Engineer: The site I'm looking at has a phenylalanine on a loop, its ring available to a binder. The target is a MoaD/ThiS family protein from Galbibacter sp.

Target sequence: MQVLLFGVTKDITSQDALDIPESENIMDVGQLKSYLKQKYPGLGQLSSLAVAVNSAYAEEDVQIKPTDELALIPPVSGG

Starting nanobody, numbered sequentially along the chain rather than by an antibody scheme: QVQLQESGGGLVQAGGSLRLSCAASGNSSSLWFLGWYRQAPGKEREFVAAIVLGVLTYYADSVKGRFTISRDNAKNTVYLQMNSLKPEDTAVYYCASGALRYWGQGTQVTVSS

The two are predicted to dock like this:
Amino acid sequence: MQVLLFGVTKDITSQDALDIPESENIMDVGQLKSYLKQKYPGLGQLSSLAVAVNSAYAEEDVQIKPTDELALIPPVSGG
Amino acid sequence: QVQLQESGGGLVQAGGSLRLSCAASGNSSSLWFLGWYRQAPGKEREFVAAIVLGVLTYYADSVKGRFTISRDNAKNTVYLQMNSLKPEDTAVYYCASGALRYWGQGTQVTVSS
């Protein structure tokens, strides 16, 4: 599954998008955030880190499918 | 599924301006992200600008202050206003949506010195 990055999340990861192997078994937004913060500790240092799923901000219990469109939304606008 | 078509590219002198358009059609659920990317010969594709969730705008550092992204939701069209163009802005410009799943064919922008 692919996750788009913007603003400071691009700076922290040095990437425009992340490919997450299906073998990681990420099934909801909370699991996604935990995985990403473990792999990129700088994301855990942000005052907030929201996830957009298919055009909407998503709570941590929202389930994720491989066909979903995902993005990390940092706390401030920037590029 | 989404179809994207770029237009507005061309040849322009350094310091000049161009306005690119990206007309989008298809499933509106994939249009919450619309972005511009560019690729110069022999280089990797790079991010230029995006409008996300209808209101959030992001720009690459190399274009901040010179490029402006905007969207006309009634027409499902995204614009990239490019001012103060430099030779290093020369590239094929691509429009993307659907979390980079859908891409246009690209429009060539050439900036002469």

Analyst: Every structure and outcome here is computed, not measured. That ring is the target's Phe6, and the binder's Phe33, Val52 and Tyr58 lie against it. The binder's Ser30, Trp32 and Arg101 make polar contacts with the target's Glu69. All changes are to the binder, and each mutant is compared with the template, the best design so far.

Engineer: Could leucine 56 to arginine, threonine 57 to valine and leucine 100 to alanine boost binding?

Analyst: No, they likely reduce it, and the model finds no reliable pose. In CDR2, Leu56 and Thr57 only graze the target, while Leu100 in CDR3 rests on the target's Leu4. Alanine may be too short to replace that contact.

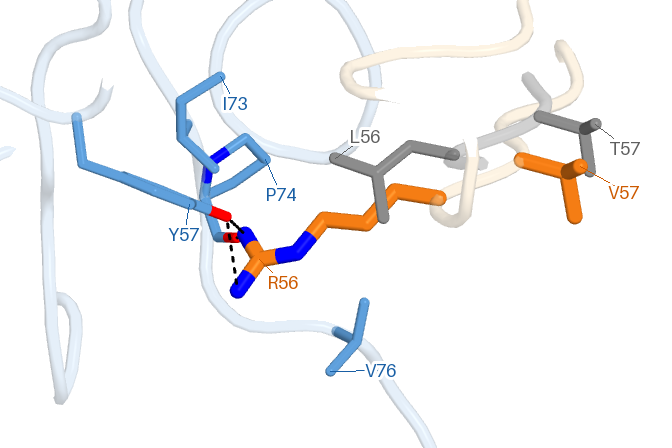
Leucine 56 to arginine and threonine 57 to valine near target Tyr57 and Ile73, with old side chains gray, new ones orange and target residues blue. Only one of the repeated predictions is pictured each time, with dashes for its possible hydrogen bonds; only those that persist from model to model count as bonds in the text.

Engineer: True or false: leucine 56 to alanine, threonine 57 to arginine and tyrosine 59 to phenylalanine would outperform the template.

Analyst: False, the mutant is predicted to underperform, with no settled placement. All three CDR2 residues sit at the fringe of the interface, so their contacts don't explain the loss.

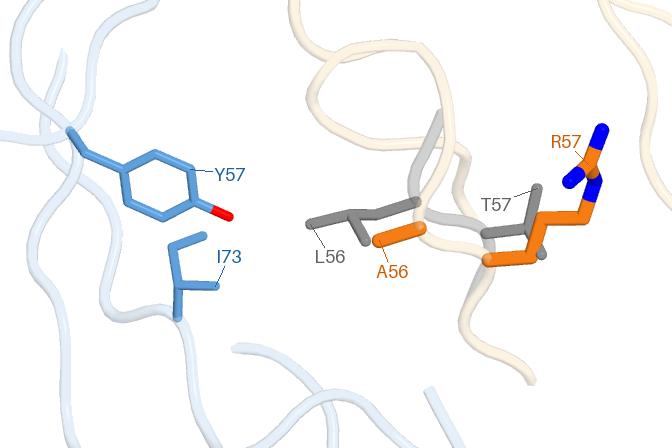
Leucine 56 to alanine and threonine 57 to arginine, with target Tyr57 and Ile73.

Engineer: Tell me if serine 29 to histidine, tyrosine 59 to isoleucine and arginine 101 to isoleucine compromise binding.

Analyst: Yes, predicted binding is compromised and the pose is uncertain. Ser29 and Tyr59 are peripheral, but Arg101 forms a salt bridge with the target's Glu69 and a hydrogen bond to its Thr67 backbone. An isoleucine side chain can make neither, which may contribute.

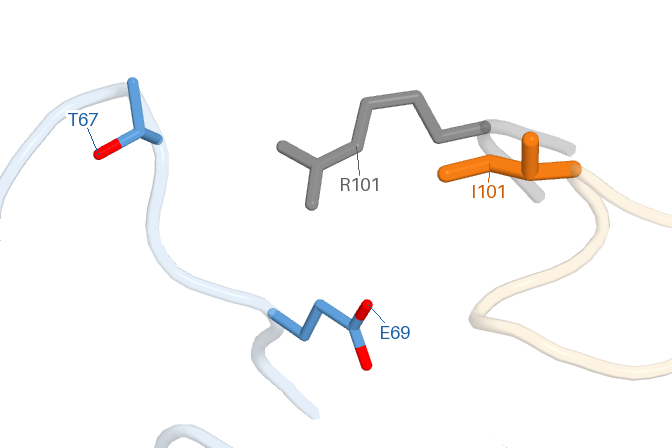
Arginine 101 to isoleucine, with target Thr67 and Glu69.

Engineer: Are tyrosine 58 to phenylalanine and alanine 99 to valine favourable for binding?

Analyst: Yes, favourable in the prediction, and this becomes the template. Without its hydroxyl, the ring at 58 stays on the target's Phe6 and trades Gly7, Ser77 and Gly78 for the more hydrophobic Pro74 and Val76. Val99 keeps the target's Leu4 and Glu69 and adds Gln2. The binder's Phe47 and Ala50 also reach the target's Lys10 and Phe6, respectively. Either change could be responsible.

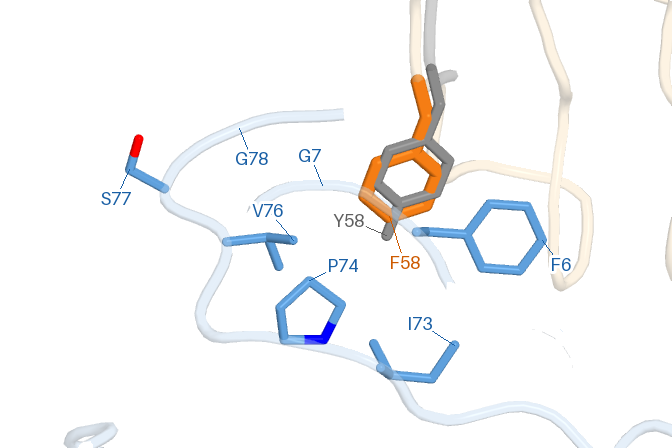
Tyrosine 58 to phenylalanine, with target Phe6, Pro74, Val76 and Ser77.

Engineer: Do valine 55 to threonine, phenylalanine 58 to isoleucine and glycine 98 to asparagine improve complementarity?

Analyst: No, modelled binding worsens, without a dependable pose. Val55 has no lasting contact and Gly98 only brushes the target's Glu69. Isoleucine may not span the target's Phe6, Pro74 and Val76 as the flat ring does.

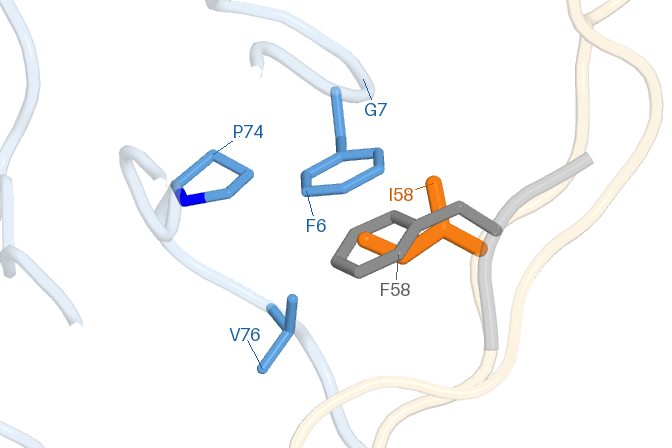
Phenylalanine 58 to isoleucine, with target Phe6, Pro74 and Val76.

Engineer: Could phenylalanine 33 to isoleucine, alanine 50 to glycine and leucine 100 to proline strengthen binding?

Analyst: Yes, they likely boost it greatly, and all carry forward. Ile33 in CDR1 keeps the target's Leu4 and Phe6, while Gly50 gives up Phe6. Pro100 meets the target's Gln2 instead of Leu4. Arg101 drops its salt bridge to lie against Leu4, and the Val99 backbone now hydrogen-bonds to Glu69. Proline may favour this CDR3 arrangement, though its effect isn't isolated.

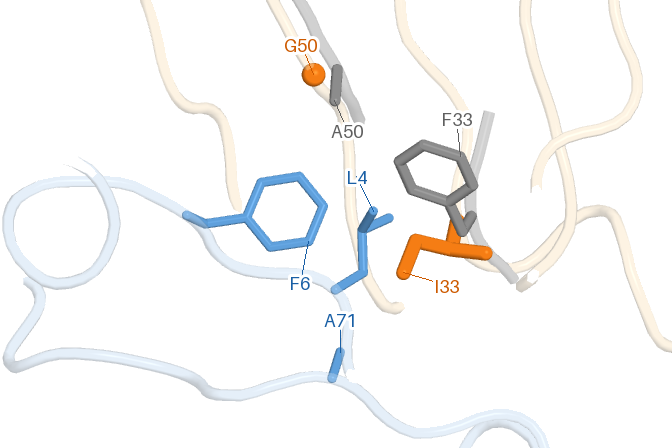
Phenylalanine 33 to isoleucine and alanine 50 to glycine, with target Leu4, Phe6 and Ala71.

Engineer: True or false: valine 52 to aspartate with glycine 98 to leucine would beat the template.

Analyst: False, it is expected to fall far short, with no clear docking. Val52 touches the target's Phe6, a poor neighbour for a carboxylate. Leucine may also crowd the spot where Gly98 skims the target's Glu69.

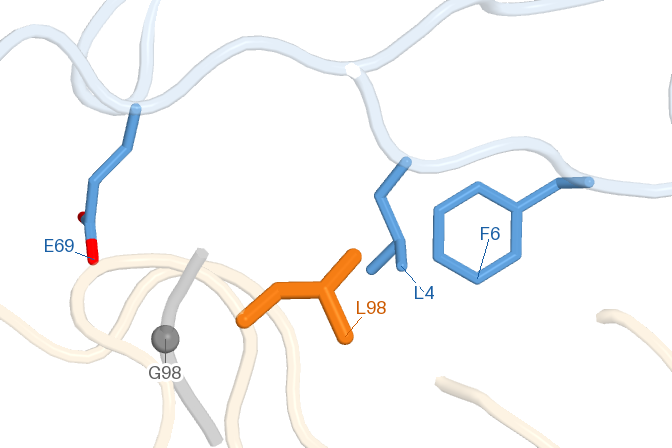
Glycine 98 to leucine, overlaid on the template's pose, with target Leu4, Phe6 and Glu69.

Engineer: Tell me if valine 52 to phenylalanine, phenylalanine 58 to valine and glycine 98 to alanine hurt binding.

Analyst: Yes, severely in the model, which can't place the mutant reliably. Val52 and Phe58 both contact the target's Phe6. Swapping them preserves the overall greasiness, so shape may matter, though the added methyl at 98 is another suspect.

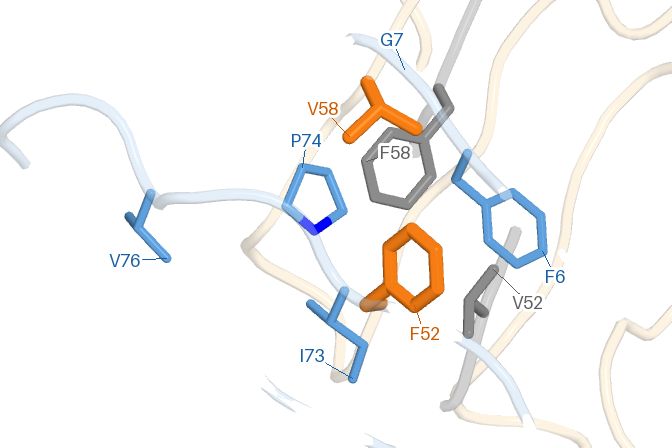
Phenylalanine 58 to valine and valine 52 to phenylalanine, with target Phe6, Pro74 and Val76.

Engineer: Is it favourable to take serine 30 to histidine, leucine 53 to methionine, glycine 54 to asparagine and threonine 57 to isoleucine?

Analyst: Yes, it is predicted to be, and this is the new template. His30 keeps the hydrogen bond to the target's Glu69 and also leans against it. The longer, flexible Met53 retains the target's Ala52, Ser55 and Tyr57 and adds Ala56 and Ile73. Positions 54 and 57 make no steady contact before or after. The binder's Leu56 gains the target's Ile73, while Trp32 loses Ala71. Broader packing plausibly explains the gain.

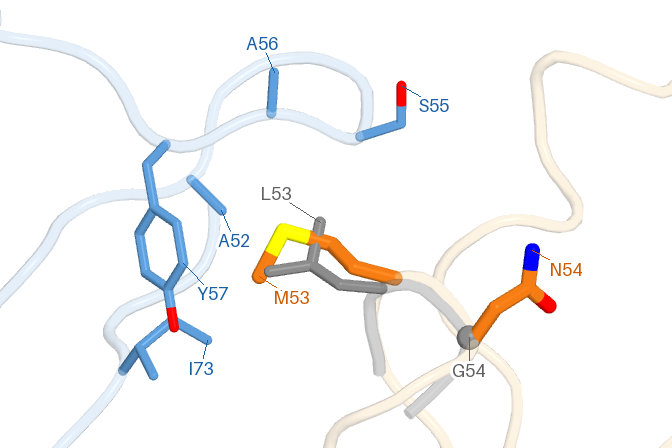
Leucine 53 to methionine and glycine 54 to asparagine, with target Ala52, Ser55, Ala56, Tyr57 and Ile73.

Engineer: Do histidine 30 to lysine, tryptophan 32 to tyrosine, methionine 53 to lysine and phenylalanine 58 to methionine improve the fit?

Analyst: No, computed binding worsens sharply and the pose is unresolved. All four are contact residues. Trp32 covers the target's Ala52, Asn54 and Ser55 while hydrogen-bonding to Glu69, which tyrosine may not manage. Lysine at 53 would bring charge to a largely nonpolar patch.

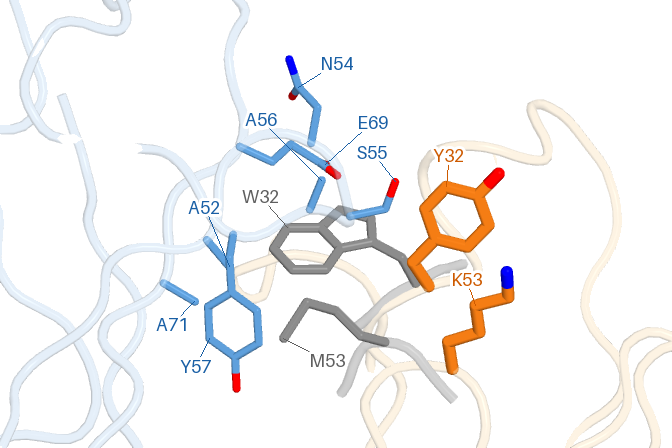
Tryptophan 32 to tyrosine and methionine 53 to lysine, overlaid on the template's pose, with target Ala52, Ser55, Tyr57 and Glu69.

Engineer: Could isoleucine 33 to leucine, leucine 56 to methionine and glycine 98 to asparagine boost binding?

Analyst: No, they likely reduce it greatly, leaving no convincing pose. Ile33 sits on the target's Leu4 and Phe6, and Leu56 on its Ile73 and Val76. Both replacements are conservative, so either exact shape matters or asparagine at 98 is disruptive.

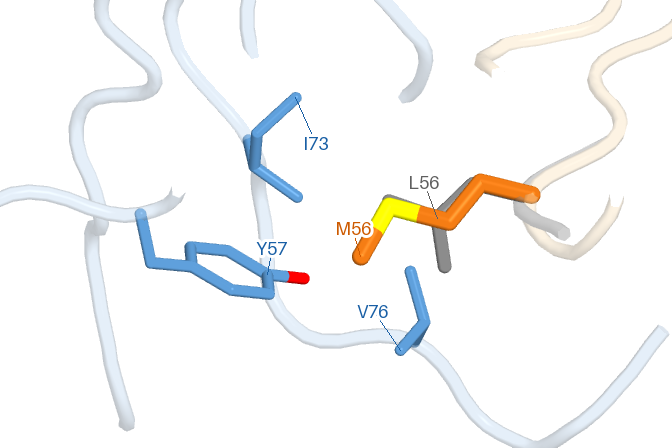
Leucine 56 to methionine, overlaid on the template's pose, with target Tyr57, Ile73 and Val76.

Engineer: True or false: leucine 56 to phenylalanine, phenylalanine 58 to methionine and arginine 101 to valine would outperform the template.

Analyst: False, the prediction is much poorer and the placement doubtful. Leu56 and Phe58 share the target's Val76, so both sides of that contact change. Valine may also lack the reach that brings Arg101 to the target's Leu4.

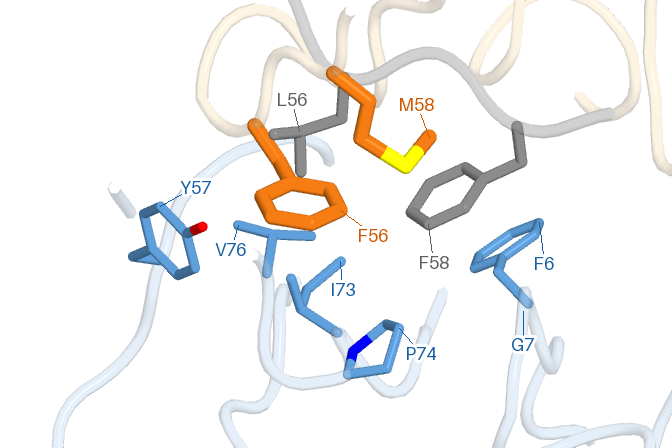
Leucine 56 to phenylalanine and phenylalanine 58 to methionine, with target Phe6, Ile73, Pro74 and Val76.

Engineer: Tell me if histidine 30 to tyrosine, phenylalanine 58 to glutamine, glycine 98 to arginine and arginine 101 to lysine compromise binding.

Analyst: Yes, heavily, by prediction, and no trustworthy complex emerges. Glutamine puts a polar amide where Phe58 covers the target's Phe6 and Pro74. The changes at 30 and 98 may also disturb the fit around the target's Glu69.

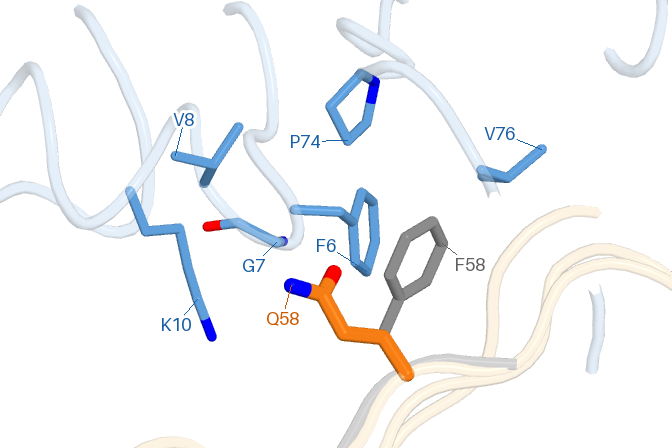
Phenylalanine 58 to glutamine, overlaid on the template's pose, with target Phe6, Gly7, Pro74 and Val76.

Engineer: Are phenylalanine 58 to glutamate and valine 99 to leucine favourable?

Analyst: No, the model rates them strongly unfavourable and gives no firm pose. Glutamate would be costly to bury on the hydrophobic patch under Phe58. Leucine might also shift the backbone at 99, which hydrogen-bonds to the target's Glu69.

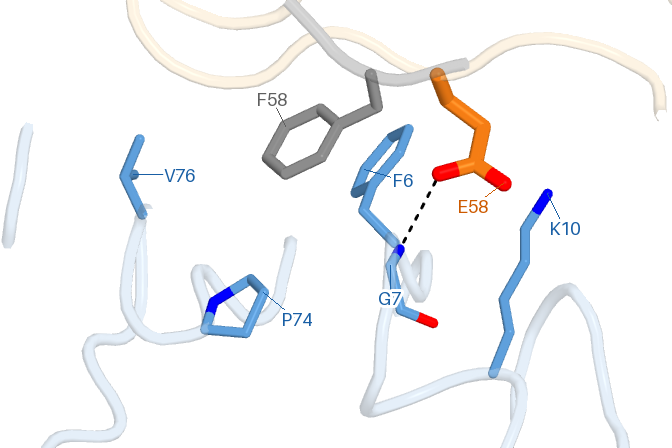
Phenylalanine 58 to glutamate, with target Phe6, Lys10, Pro74 and Val76.

Engineer: Do tryptophan 32 to glutamine, valine 52 to leucine, leucine 56 to glutamate and valine 99 to serine improve complementarity?

Analyst: No, expected binding is far worse, with the docking undefined. Polar side chains replace Trp32, Leu56 and Val99, probably weakening contact with the target's Ala52, Ile73 and Leu4. Leucine at 52 also adds bulk beside the target's Phe6.

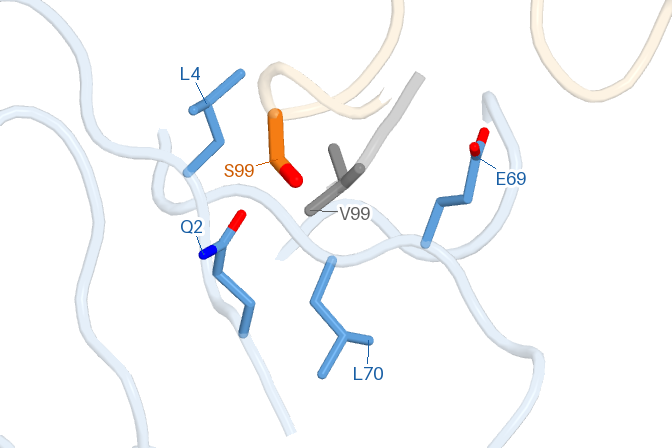
Valine 99 to serine, overlaid on the template's pose, with target Gln2, Leu4 and Glu69.

Engineer: Could isoleucine 33 to leucine, phenylalanine 58 to methionine, valine 99 to isoleucine and proline 100 to valine boost binding?

Analyst: No, they likely cut it steeply, and the pose is unreliable. Everything stays hydrophobic, but the ring at 58 goes, as does the rigid Pro100 beside the target's Gln2. Ile33 and Val99, both on the target's Leu4, change shape too. Greasiness alone seems insufficient.

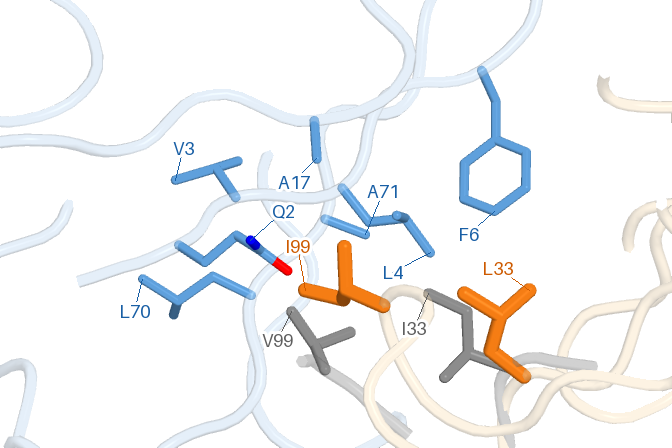
Valine 99 to isoleucine and isoleucine 33 to leucine, overlaid on the template's pose, with target Gln2, Leu4 and Phe6.

Engineer: True or false: serine 29 to aspartate, isoleucine 33 to threonine, leucine 56 to isoleucine and valine 99 to leucine would beat the template.

Analyst: False, it is predicted to trail badly, though it does adopt a pose. Asp29, like serine, skims the target's Glu69, and Thr33 still meets Leu4 and Phe6. Ile56 leaves the target's Ile73 and Val76 for Tyr57. Leu99 gains the target's Val3 but loses Glu69, backbone hydrogen bond included. The binder's Trp32 regains Ala71, but its Phe47 slips off Phe6 and its Pro100 off Gln2. The losses apparently outweigh the gains.

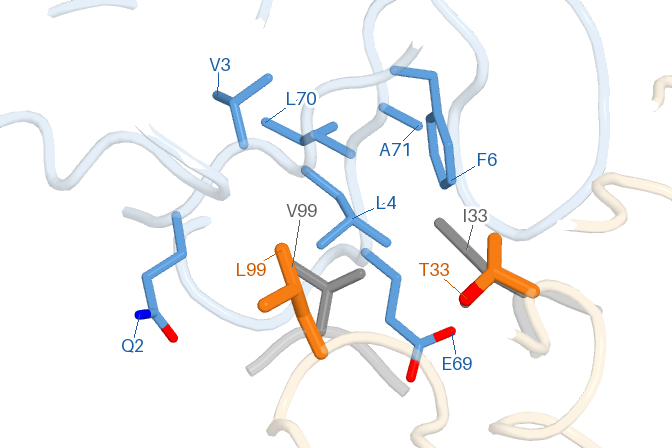
Valine 99 to leucine and isoleucine 33 to threonine, with target Gln2, Val3, Leu4, Phe6 and Glu69.

Engineer: Tell me if tryptophan 32 to arginine, isoleucine 33 to valine and arginine 101 to lysine weaken binding.

Analyst: Yes, markedly in the prediction, with no stable placement. Arginine could in principle pair with the target's Glu69, but it lacks the broad ring of Trp32. The shorter side chains at 33 and 101 may also cover the target's Leu4 less well.

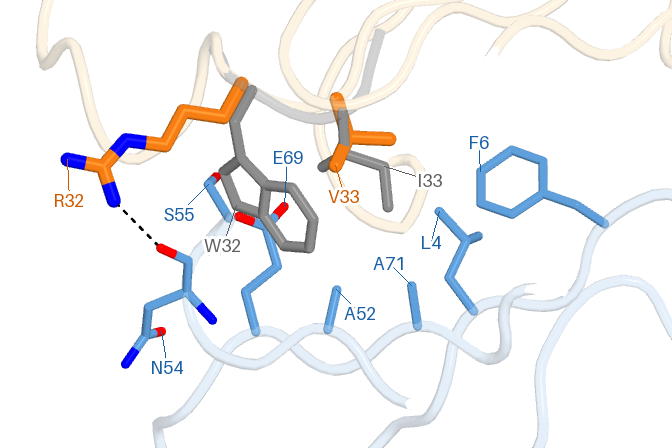
Tryptophan 32 to arginine and isoleucine 33 to valine, with target Leu4, Phe6, Ser55 and Glu69.

Engineer: Are phenylalanine 58 to tyrosine, glycine 98 to aspartate and proline 100 to alanine favourable?

Analyst: No, they are modelled as very unfavourable, without a credible pose. Tyrosine at 58 docks in the starting design, so suspicion falls more on CDR3. Aspartate may repel the target's Glu69, and alanine may loosen the loop at the target's Gln2.

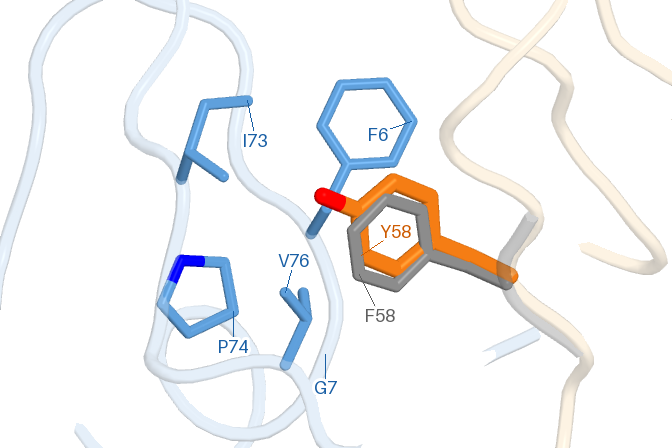
Phenylalanine 58 to tyrosine, overlaid on the template's pose, with target Phe6, Pro74 and Val76.

Engineer: Which design comes out best overall?

Analyst: The template carrying His30, Ile33, Gly50, Met53, Asn54, Ile57, Phe58, Val99 and Pro100. Its interface is confidently modelled, and its predicted binding is far better than the start's.

Final sequence: QVQLQESGGGLVQAGGSLRLSCAASGNSSHLWILGWYRQAPGKEREFVAGIVMNVLIFYADSVKGRFTISRDNAKNTVYLQMNSLKPEDTAVYYCASGVPRYWGQGTQVTVSS

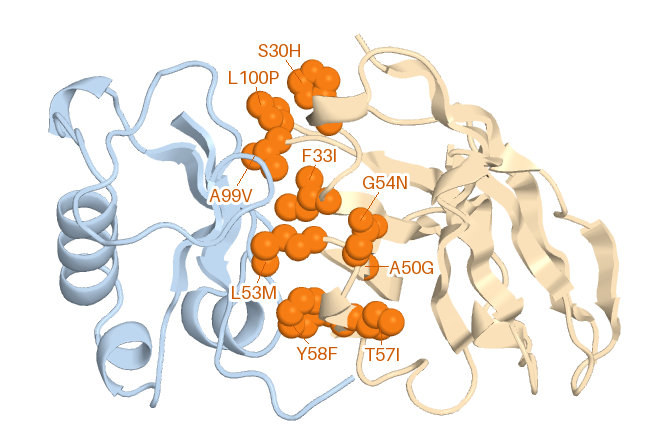
The whole final complex, with the target pale blue, the binder pale orange and side chains that differ from the start as orange spheres.

Engineer: So what does this target want from a binder?

Analyst: The predictions favor close-fitting hydrophobic cover of the target's Leu4 and Phe6, supplied by the binder's Ile33, Phe47, Val52, Phe58 and Val99. The ring at 58 extends to the target's Pro74 and Val76, while Met53 and Leu56 cover its Ile73. The target's Glu69 is served by hydrogen bonds from His30, the broad Trp32 and the Val99 backbone, with no salt bridge needed. Pro100 and Arg101 add packing on the target's Gln2 and Leu4.

They disfavor charged or polar replacements at 32, 52, 53, 56 and 58, losing the ring at 58, and any side chain tried at 98. Even conservative swaps at 33 and 99 appear in much poorer mutants. Because changes always come in groups, each preference for a single position remains an inference.